# Mutations in a minibinder against MOB kinase activator-like 2

The target is MOB kinase activator-like 2.

Target sequence: MRLLVDLPAGLDYNEWLASHTMALFDHVNLVYGTVSEFCTPSGCPDMTGPGQKIYLWFDEKGKKTKVAAPQYIDYVMTFIQKTISDETIFPTKYANEFPSSFESIVRKIVRLLFHVVAHLYAAHFKEVALLGLHTHLNLTFAHLTALHHRFALIDAKETEVLQDLEVALRLTEDPTAEASSEDACDAASEATETDSRTHLQDEASSDNKS

Starting binder sequence: MSEEELKELLKEFSENSEEIPELWIRFVERAEENPGSKISLRDLYAEYKPIQRKKMAELRELARRIREFLRERR

Here is the predicted structure of the unmutated complex.
Amino acid sequence: MRLLVDLPAGLDYNEWLASHTMALFDHVNLVYGTVSEFCTPSGCPDMTGPGQKIYLWFDEKGKKTKVAAPQYIDYVMTFIQKTISDETIFPTKYANEFPSSFESIVRKIVRLLFHVVAHLYAAHFKEVALLGLHTHLNLTFAHLTALHHRFALIDAKETEVLQDLEVALRLTEDPTAEASSEDACDAASEATETDSRTHLQDEASSDNKS
Amino acid sequence: MSEEELKELLKEFSENSEEIPELWIRFVERAEENPGSKISLRDLYAEYKPIQRKKMAELRELARRIREFLRERR
Repeated sequence: MRLLVDLPAGLDYNEWLASHTMALFDHVNLVYGTVSEFCTPSGCPDMTGPGQKIYLWFDEKGKKTKVAAPQYIDYVMTFIQKTISDETIFPTKYANEFPSSFESIVRKIVRLLFHVVAHLYAAHFKEVALLGLHTHLNLTFAHLTALHHRFALIDAKETEVLQDLEVALRLTEDPTAEASSEDACDAASEATETDSRTHLQDEASSDNKS
Repeated sequence: MSEEELKELLKEFSENSEEIPELWIRFVERAEENPGSKISLRDLYAEYKPIQRKKMAELRELARRIREFLRERR
């Protein structure tokens, strides 16, 4: 399924970003909310991504902390919900303007949503698949990836942990592998296992600095 | 509650969740039909938002019922 993220001619860029951002949040929130009972402090004492990536939470003072995944995700989803609900940031009326920092805020939201998606693939994909949500998660990741690529929303280093999945789902314009990626589920499992052996710790330290 | 009832609930959840991407695609298609038009994208989103919220609320209720059954099995 192709996700249409290209800005149509004559439409406002900030309105386009806002619409996609709100949709992505809803989709990630649904998948996580459904499997959240399997994400426990004892089972996920760190916020992990593929390749043993660990995401650190930056508090309001900018200090890095390790938090268990369920608390990290609660912080993320609470922050995003509050931000989307703020009329001064996500205005619903035509006469109200987006803040000049709007794209920067969207970049932070999309990056944090990527962390949640990465954790679901790395730690909870078995439960996602058992509940029949794997197709929805793959489509949500496809949507996030397409938006990110179109508007350069996340640094490429930060998305490398799922790059093999991007290629397998045909989300990246790979000049050498435009062949098929017919088995996205197997590719997702394989990419997750392969990435778990890489050294991505430094990216975890810097990913939360917004 | 039986395992068969849980299977039916999981199937209903899965089928309904697949409609969410379809609603988004229809929103995008409507926006594309009006390139260079005077229509505000926020006005189009305001028509879409209640429909999506209703579907999301239905899915959240199904998810809550599924989680309740899983807890009862513990």

All structures and changes in binding described here are computed, not measured.

## Phenylalanine 13 to histidine, serine 17 to alanine and glutamate 32 to tyrosine

These mutations lie in the binder's first helix, where Phe13 rests against target Leu133, Ser17 grazes target His136 and Glu32 contacts target Pro8. Together they appear to boost predicted binding, and this mutant becomes the template for further changes.

His13 keeps the Leu133 contact and hydrogen-bonds to the target backbone at Leu131. Ala17 packs against His136 and forms a backbone hydrogen bond with it. Tyr32 lies against target Leu4, Pro8 and Trp16 and hydrogen-bonds to the Asp6 backbone. Binder Lys49 also gains a salt bridge to target Asp26. The gain cannot be assigned to any single mutation.

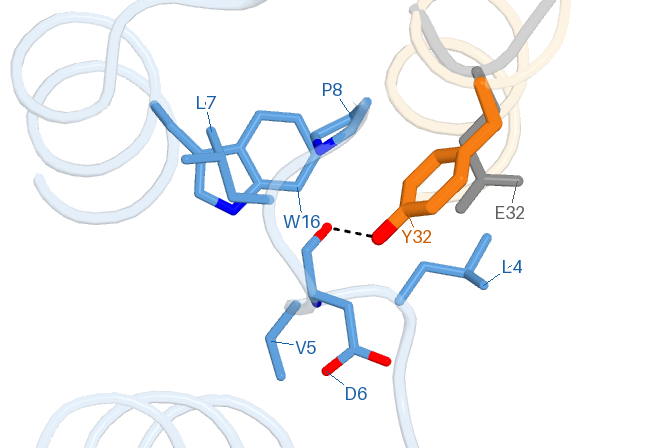
Glutamate 32 (gray) to tyrosine (orange), with target residues including Leu4, Asp6, Pro8 and Trp16 in blue. Each close-up shows one of several predicted models, with close polar atoms joined by dashes; the discussion ignores those that don't recur across predictions.

## Proline 21 to leucine

Pro21, in the binder's first helix, contacts target Leu139. With leucine in place, the binder is predicted to outperform the template, and the mutation is kept.

Leu21 retains Leu139 and also reaches target His27 and His136, although binder Ile20 loses its His136 contact. The longer nonpolar side chain probably fills this surface better, and removing a proline may steady the helix.

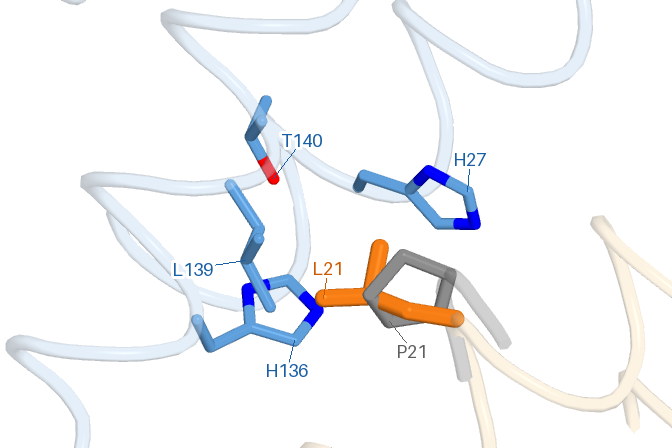
Proline 21 to leucine, with target His27, His136, Leu139 and Thr140.

## Alanine 63 to lysine

Ala63, in the binder's second helix, makes only marginal contact with target Thr34. The predicted binding outlook for lysine is strongly negative, so alanine stays.

Lys63 packs against Thr34 and hydrogen-bonds to the target backbone at Gly33. However, binder Met56 loses contact with target Asp26, and binder Arg67 loses its hydrogen bond to the Thr34 backbone. The long side chain may displace the helix, costing more than it adds.

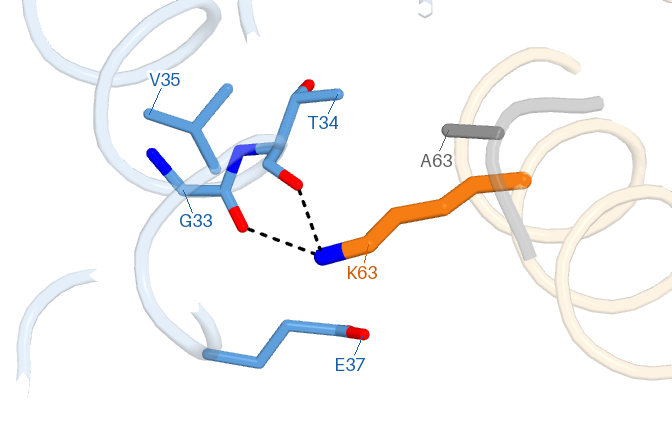
Alanine 63 to lysine, with target Gly33, Thr34, Val35 and Glu37.

## Alanine 17 to valine

Binder Ala17 sits against target His136. The computed outcome of valine for target engagement is a large loss, and the template is unchanged.

Val17 still touches His136, and binder Arg42 gains a hydrogen bond to the target's Tyr94 backbone. Binder Ser14 and Gly36, however, lose hydrogen bonds to the target backbone at Gly132 and Ala9, and binder Trp24 leaves target His27. A branched side chain may be too bulky for this close approach.

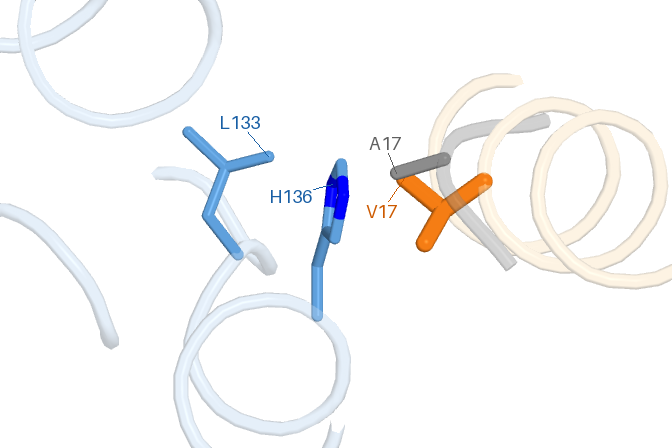
Alanine 17 to valine, with target Leu133 and His136.

## Methionine 56 to tryptophan

Met56, in the binder's second helix, lies against target Asp26 and Leu30. Tryptophan appears to compromise predicted binding severely and is not adopted.

The mutant cannot be placed reliably on the target, so its contacts are unknown. A rigid indole may not fit where flexible methionine does.

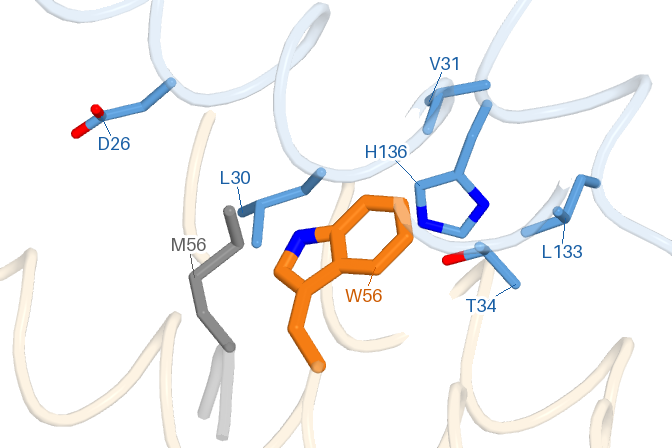
Methionine 56 to tryptophan, with target residues including Asp26, Leu30 and Thr34.

## Tryptophan 24 to phenylalanine

Trp24, in the binder's first helix, contacts target Ser19, His20, Ala23, His27 and His143. With phenylalanine in place, the binder is predicted to outperform the template by a wide margin, and this mutant becomes the new template.

Phe24 keeps these contacts except His27 and adds target Leu3, while binder Tyr45 gains contact with target Ser19. The smaller ring may let both helices seat more closely, though the modest contact changes do not fully explain so large a gain.

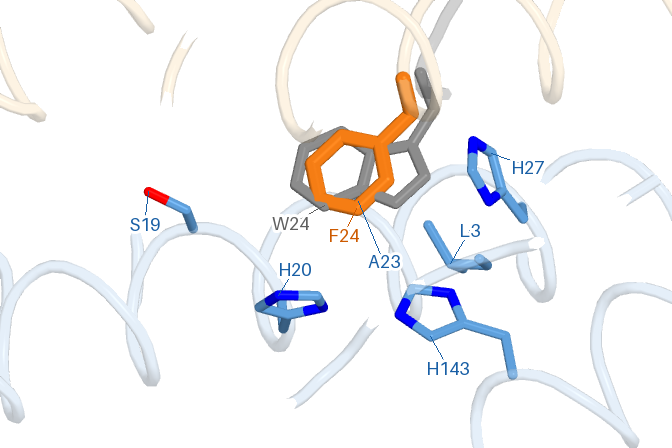
Tryptophan 24 to phenylalanine, with target Leu3, Ser19, His20, Ala23, His27 and His143.

## Phenylalanine 27 to arginine

Phe27, in the binder's first helix, rests on target Ser19. The predicted binding outlook for arginine is strongly negative, and phenylalanine is retained.

Arg27 hydrogen-bonds to Ser19, and binder Ile25 gains contact with target Leu4. Farther along the helix, binder His13 and Ser14 lose their hydrogen bonds to the target backbone at Leu131 and Gly132. Replacing the ring with a charged chain may shift the helix enough to loosen that end.

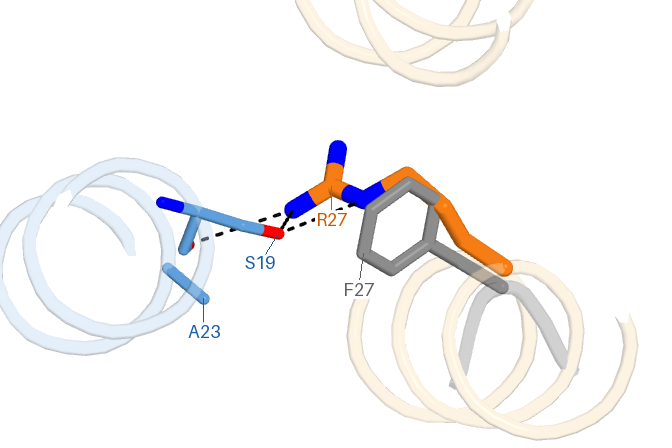
Phenylalanine 27 to arginine, with target Ser19 and Ala23.

## Leucine 41 to phenylalanine

Leu41, at the start of the binder's second helix, contacts target Leu11, Glu15 and Trp16. The computed outcome of phenylalanine is a large loss of engagement, so leucine stays.

Phe41 keeps Glu15 but exchanges Leu11 and Trp16 for target Ala18, Met22 and Phe90, with backbone hydrogen bonds to Glu15 and Ser19. Binder Ala31 and Ser40 gain contacts, but binder Arg42 loses its packing on Glu15 and its hydrogen bond to the target's Pro91 backbone. The ring probably does not fit the leucine site and disturbs its neighbor.

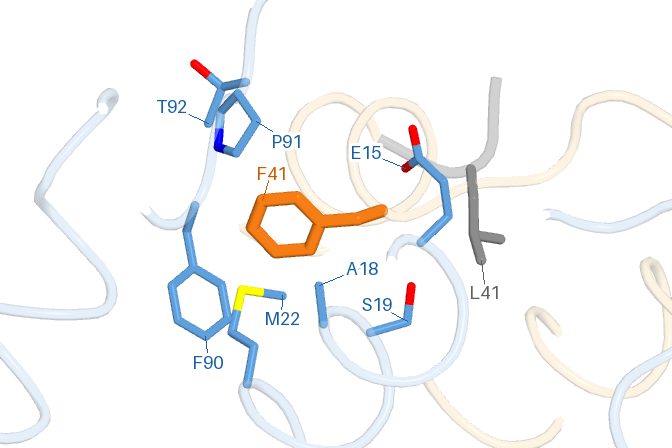
Leucine 41 to phenylalanine, with the old binder laid onto the new pose and target residues including Glu15, Ala18, Met22 and Phe90.

## Arginine 42 to aspartate

Binder Arg42 forms a salt bridge with target Glu15 and packs along the target loop from Pro91 to Phe98, hydrogen-bonding to the backbone of Pro91, Lys93, Tyr94 and Asn96. Aspartate appears to compromise predicted binding severely and is rejected.

No dependable model of the complex emerges. Aspartate is short, cannot donate these hydrogen bonds and would bring a negative charge near Glu15, any of which could explain the loss.

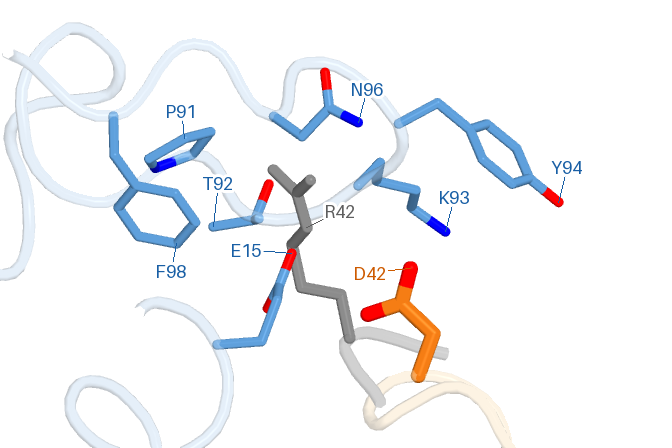
Arginine 42 to aspartate, with target residues including Glu15, Pro91, Lys93, Tyr94 and Asn96.

## Alanine 17 to serine, isoleucine 20 to glycine and leucine 41 to isoleucine

In the template, Ala17 and Ile20 both contact target His136, and Leu41 contacts target Leu11, Glu15 and Trp16. With all three mutations, the binder is predicted to fall far short of the template, and none is kept.

The binding mode is uncertain, and the effects cannot be separated. Ser17 was tolerated in the starting design. Glycine removes a packing side chain and may weaken the helix, while isoleucine branches closer to the backbone than leucine and may fit poorly.

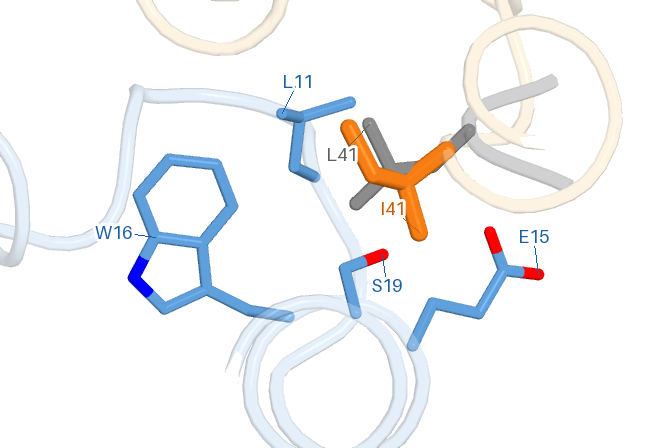
Leucine 41 to isoleucine, with target Leu11, Glu15, Trp16 and Ser19.

## Arginine 42 to glutamine, tyrosine 48 to glutamate and leucine 70 to glutamate

All three positions lie in the binder's second helix. Arg42 engages target Glu15 and the Pro91 loop, Tyr48 brushes target Ala23 and His27, and Leu70 contacts target Leu130. The predicted binding outlook is strongly negative, and the template stands.

The mutant has no well-defined position on the target. Glutamine cannot form the salt bridge, and the glutamates put charge in place of largely nonpolar side chains, but their individual contributions are unresolved.

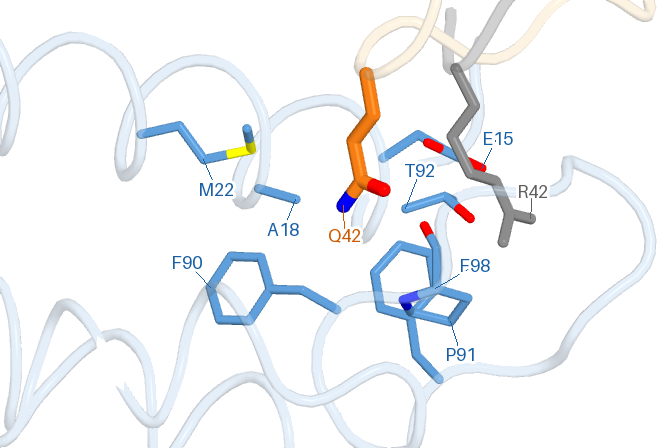
Arginine 42 to glutamine, with target residues including Glu15, Pro91, Thr92 and Phe98.

## Serine 14 to alanine

Ser14, in the binder's first helix, packs against target Gly132 and hydrogen-bonds to its backbone. The computed outcome of alanine is a large loss of engagement, so serine stays.

Ala14 makes only faint contact with Gly132 and no hydrogen bond. Binder His13 gains packing on target Leu131, but binder Glu18 loses target Thr135. The serine hydroxyl probably helps hold this end of the helix in place.

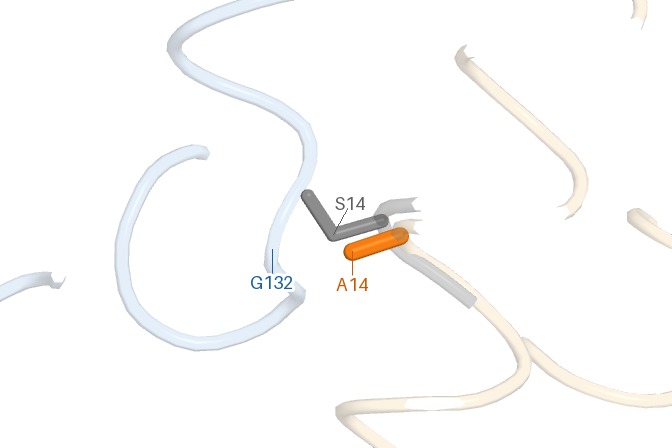
Serine 14 to alanine, with target Gly132.

## Tyrosine 48 to arginine

Binder Tyr48 only skims target Ala23 and His27. Arginine appears to compromise predicted binding severely and is not carried forward.

The modelled complex is too uncertain to interpret, and tyrosine's slight contacts do not explain the loss. The ring may support the binder's own fold, or the site may tolerate charge poorly; either would fit the earlier mutant containing Glu48.

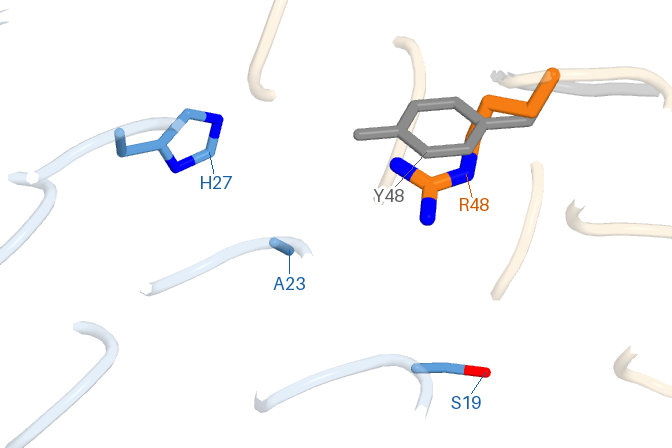
Tyrosine 48 to arginine, with target Ser19, Ala23 and His27.

## Arginine 42 to leucine

Binder Arg42 links target Glu15 to the backbone of the Pro91 loop. With leucine in place, the binder is predicted to underperform the template by a wide margin, and arginine is retained.

Leu42 barely reaches target Glu15, Met22, Pro91 and Thr92, and the salt bridge and hydrogen bonds disappear. Binder Tyr32 gains a hydrogen bond to the target's Leu3 backbone, while binder Glu18 loses target Thr135. Together with the aspartate and glutamine mutants, this suggests a need for arginine's reach, positive charge and hydrogen-bond donors.

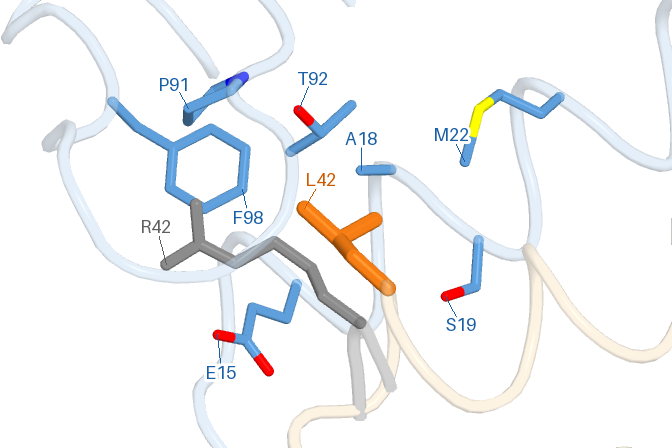
Arginine 42 to leucine, with target residues including Glu15, Met22, Pro91 and Thr92.

## Valine 28 to serine

Val28, in the binder's first helix, packs against target Leu3, Leu4 and Trp16. The predicted binding outlook for serine is strongly negative, so valine stays.

No reliable bound arrangement is found. A small polar side chain would probably leave this hydrophobic patch poorly covered.

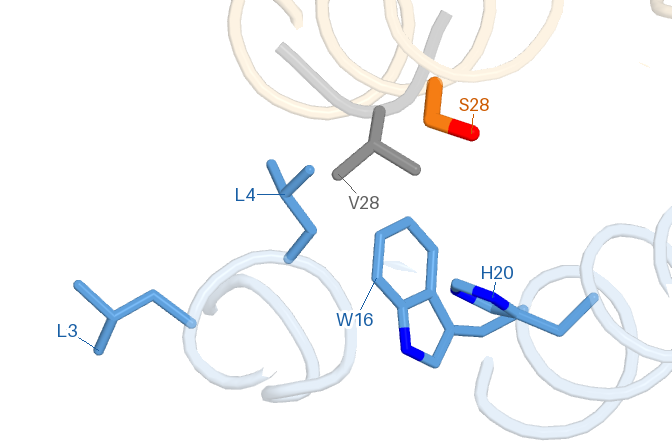
Valine 28 to serine, with target Leu3, Leu4, Trp16 and His20.

## Tyrosine 32 to phenylalanine

Binder Tyr32 contacts target Leu4, Pro8 and Trp16 and hydrogen-bonds to the Asp6 backbone. The computed outcome of phenylalanine is a large loss of engagement, and tyrosine is kept.

The mutant's placement is uncertain. Only the hydroxyl is removed, which points to the Asp6 hydrogen bond. That explanation is incomplete, because the starting design docks without this bond when position 32 is glutamate.

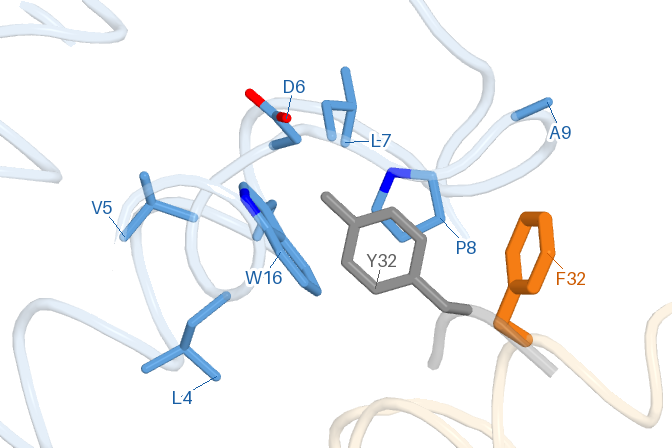
Tyrosine 32 to phenylalanine, with target residues including Leu4, Asp6, Pro8 and Trp16.

## The final design

The best design carries His13, Ala17, Leu21, Phe24 and Tyr32. It is predicted to bind far better than the starting design, and its interface is modelled with confidence.

Final binder sequence: MSEEELKELLKEHSENAEEILELFIRFVERAYENPGSKISLRDLYAEYKPIQRKKMAELRELARRIREFLRERR

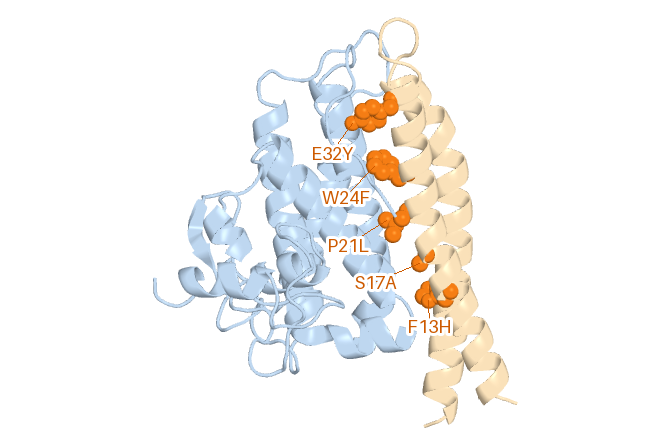
The final complex, with the target pale blue, the binder pale orange and side chains that differ from the start as orange spheres.

## What the target favors

On the binder's first helix, the predictions favor well-fitted nonpolar side chains: leucine at 21 against target His27, His136 and Leu139, phenylalanine rather than tryptophan at 24, phenylalanine at 27 over target Ser19, and valine at 28 on target Leu3, Leu4 and Trp16. Position 17 suits a small residue. Hydroxyls are favored on binder Ser14 and Tyr32, which bond to the target backbone at Gly132 and Asp6. Binder His13 makes a similar bond to target Leu131, though it is never tested alone.

On the second helix, the predictions favor arginine at 42, joining target Glu15 to the Pro91 loop, with leucine at 41, tyrosine at 48, flexible methionine at 56 and alanine at 63. Binder Lys49 and Arg71 form salt bridges with target Asp26 and Glu37, but their importance is untested.

The predictions disfavor added bulk at binder positions 17, 41, 56 and 63, arginine at 27 or 48, a small polar residue at 28, and loss of Arg42 or either hydroxyl. A new hydrogen bond is not expected to help when it comes at the cost of established contacts elsewhere.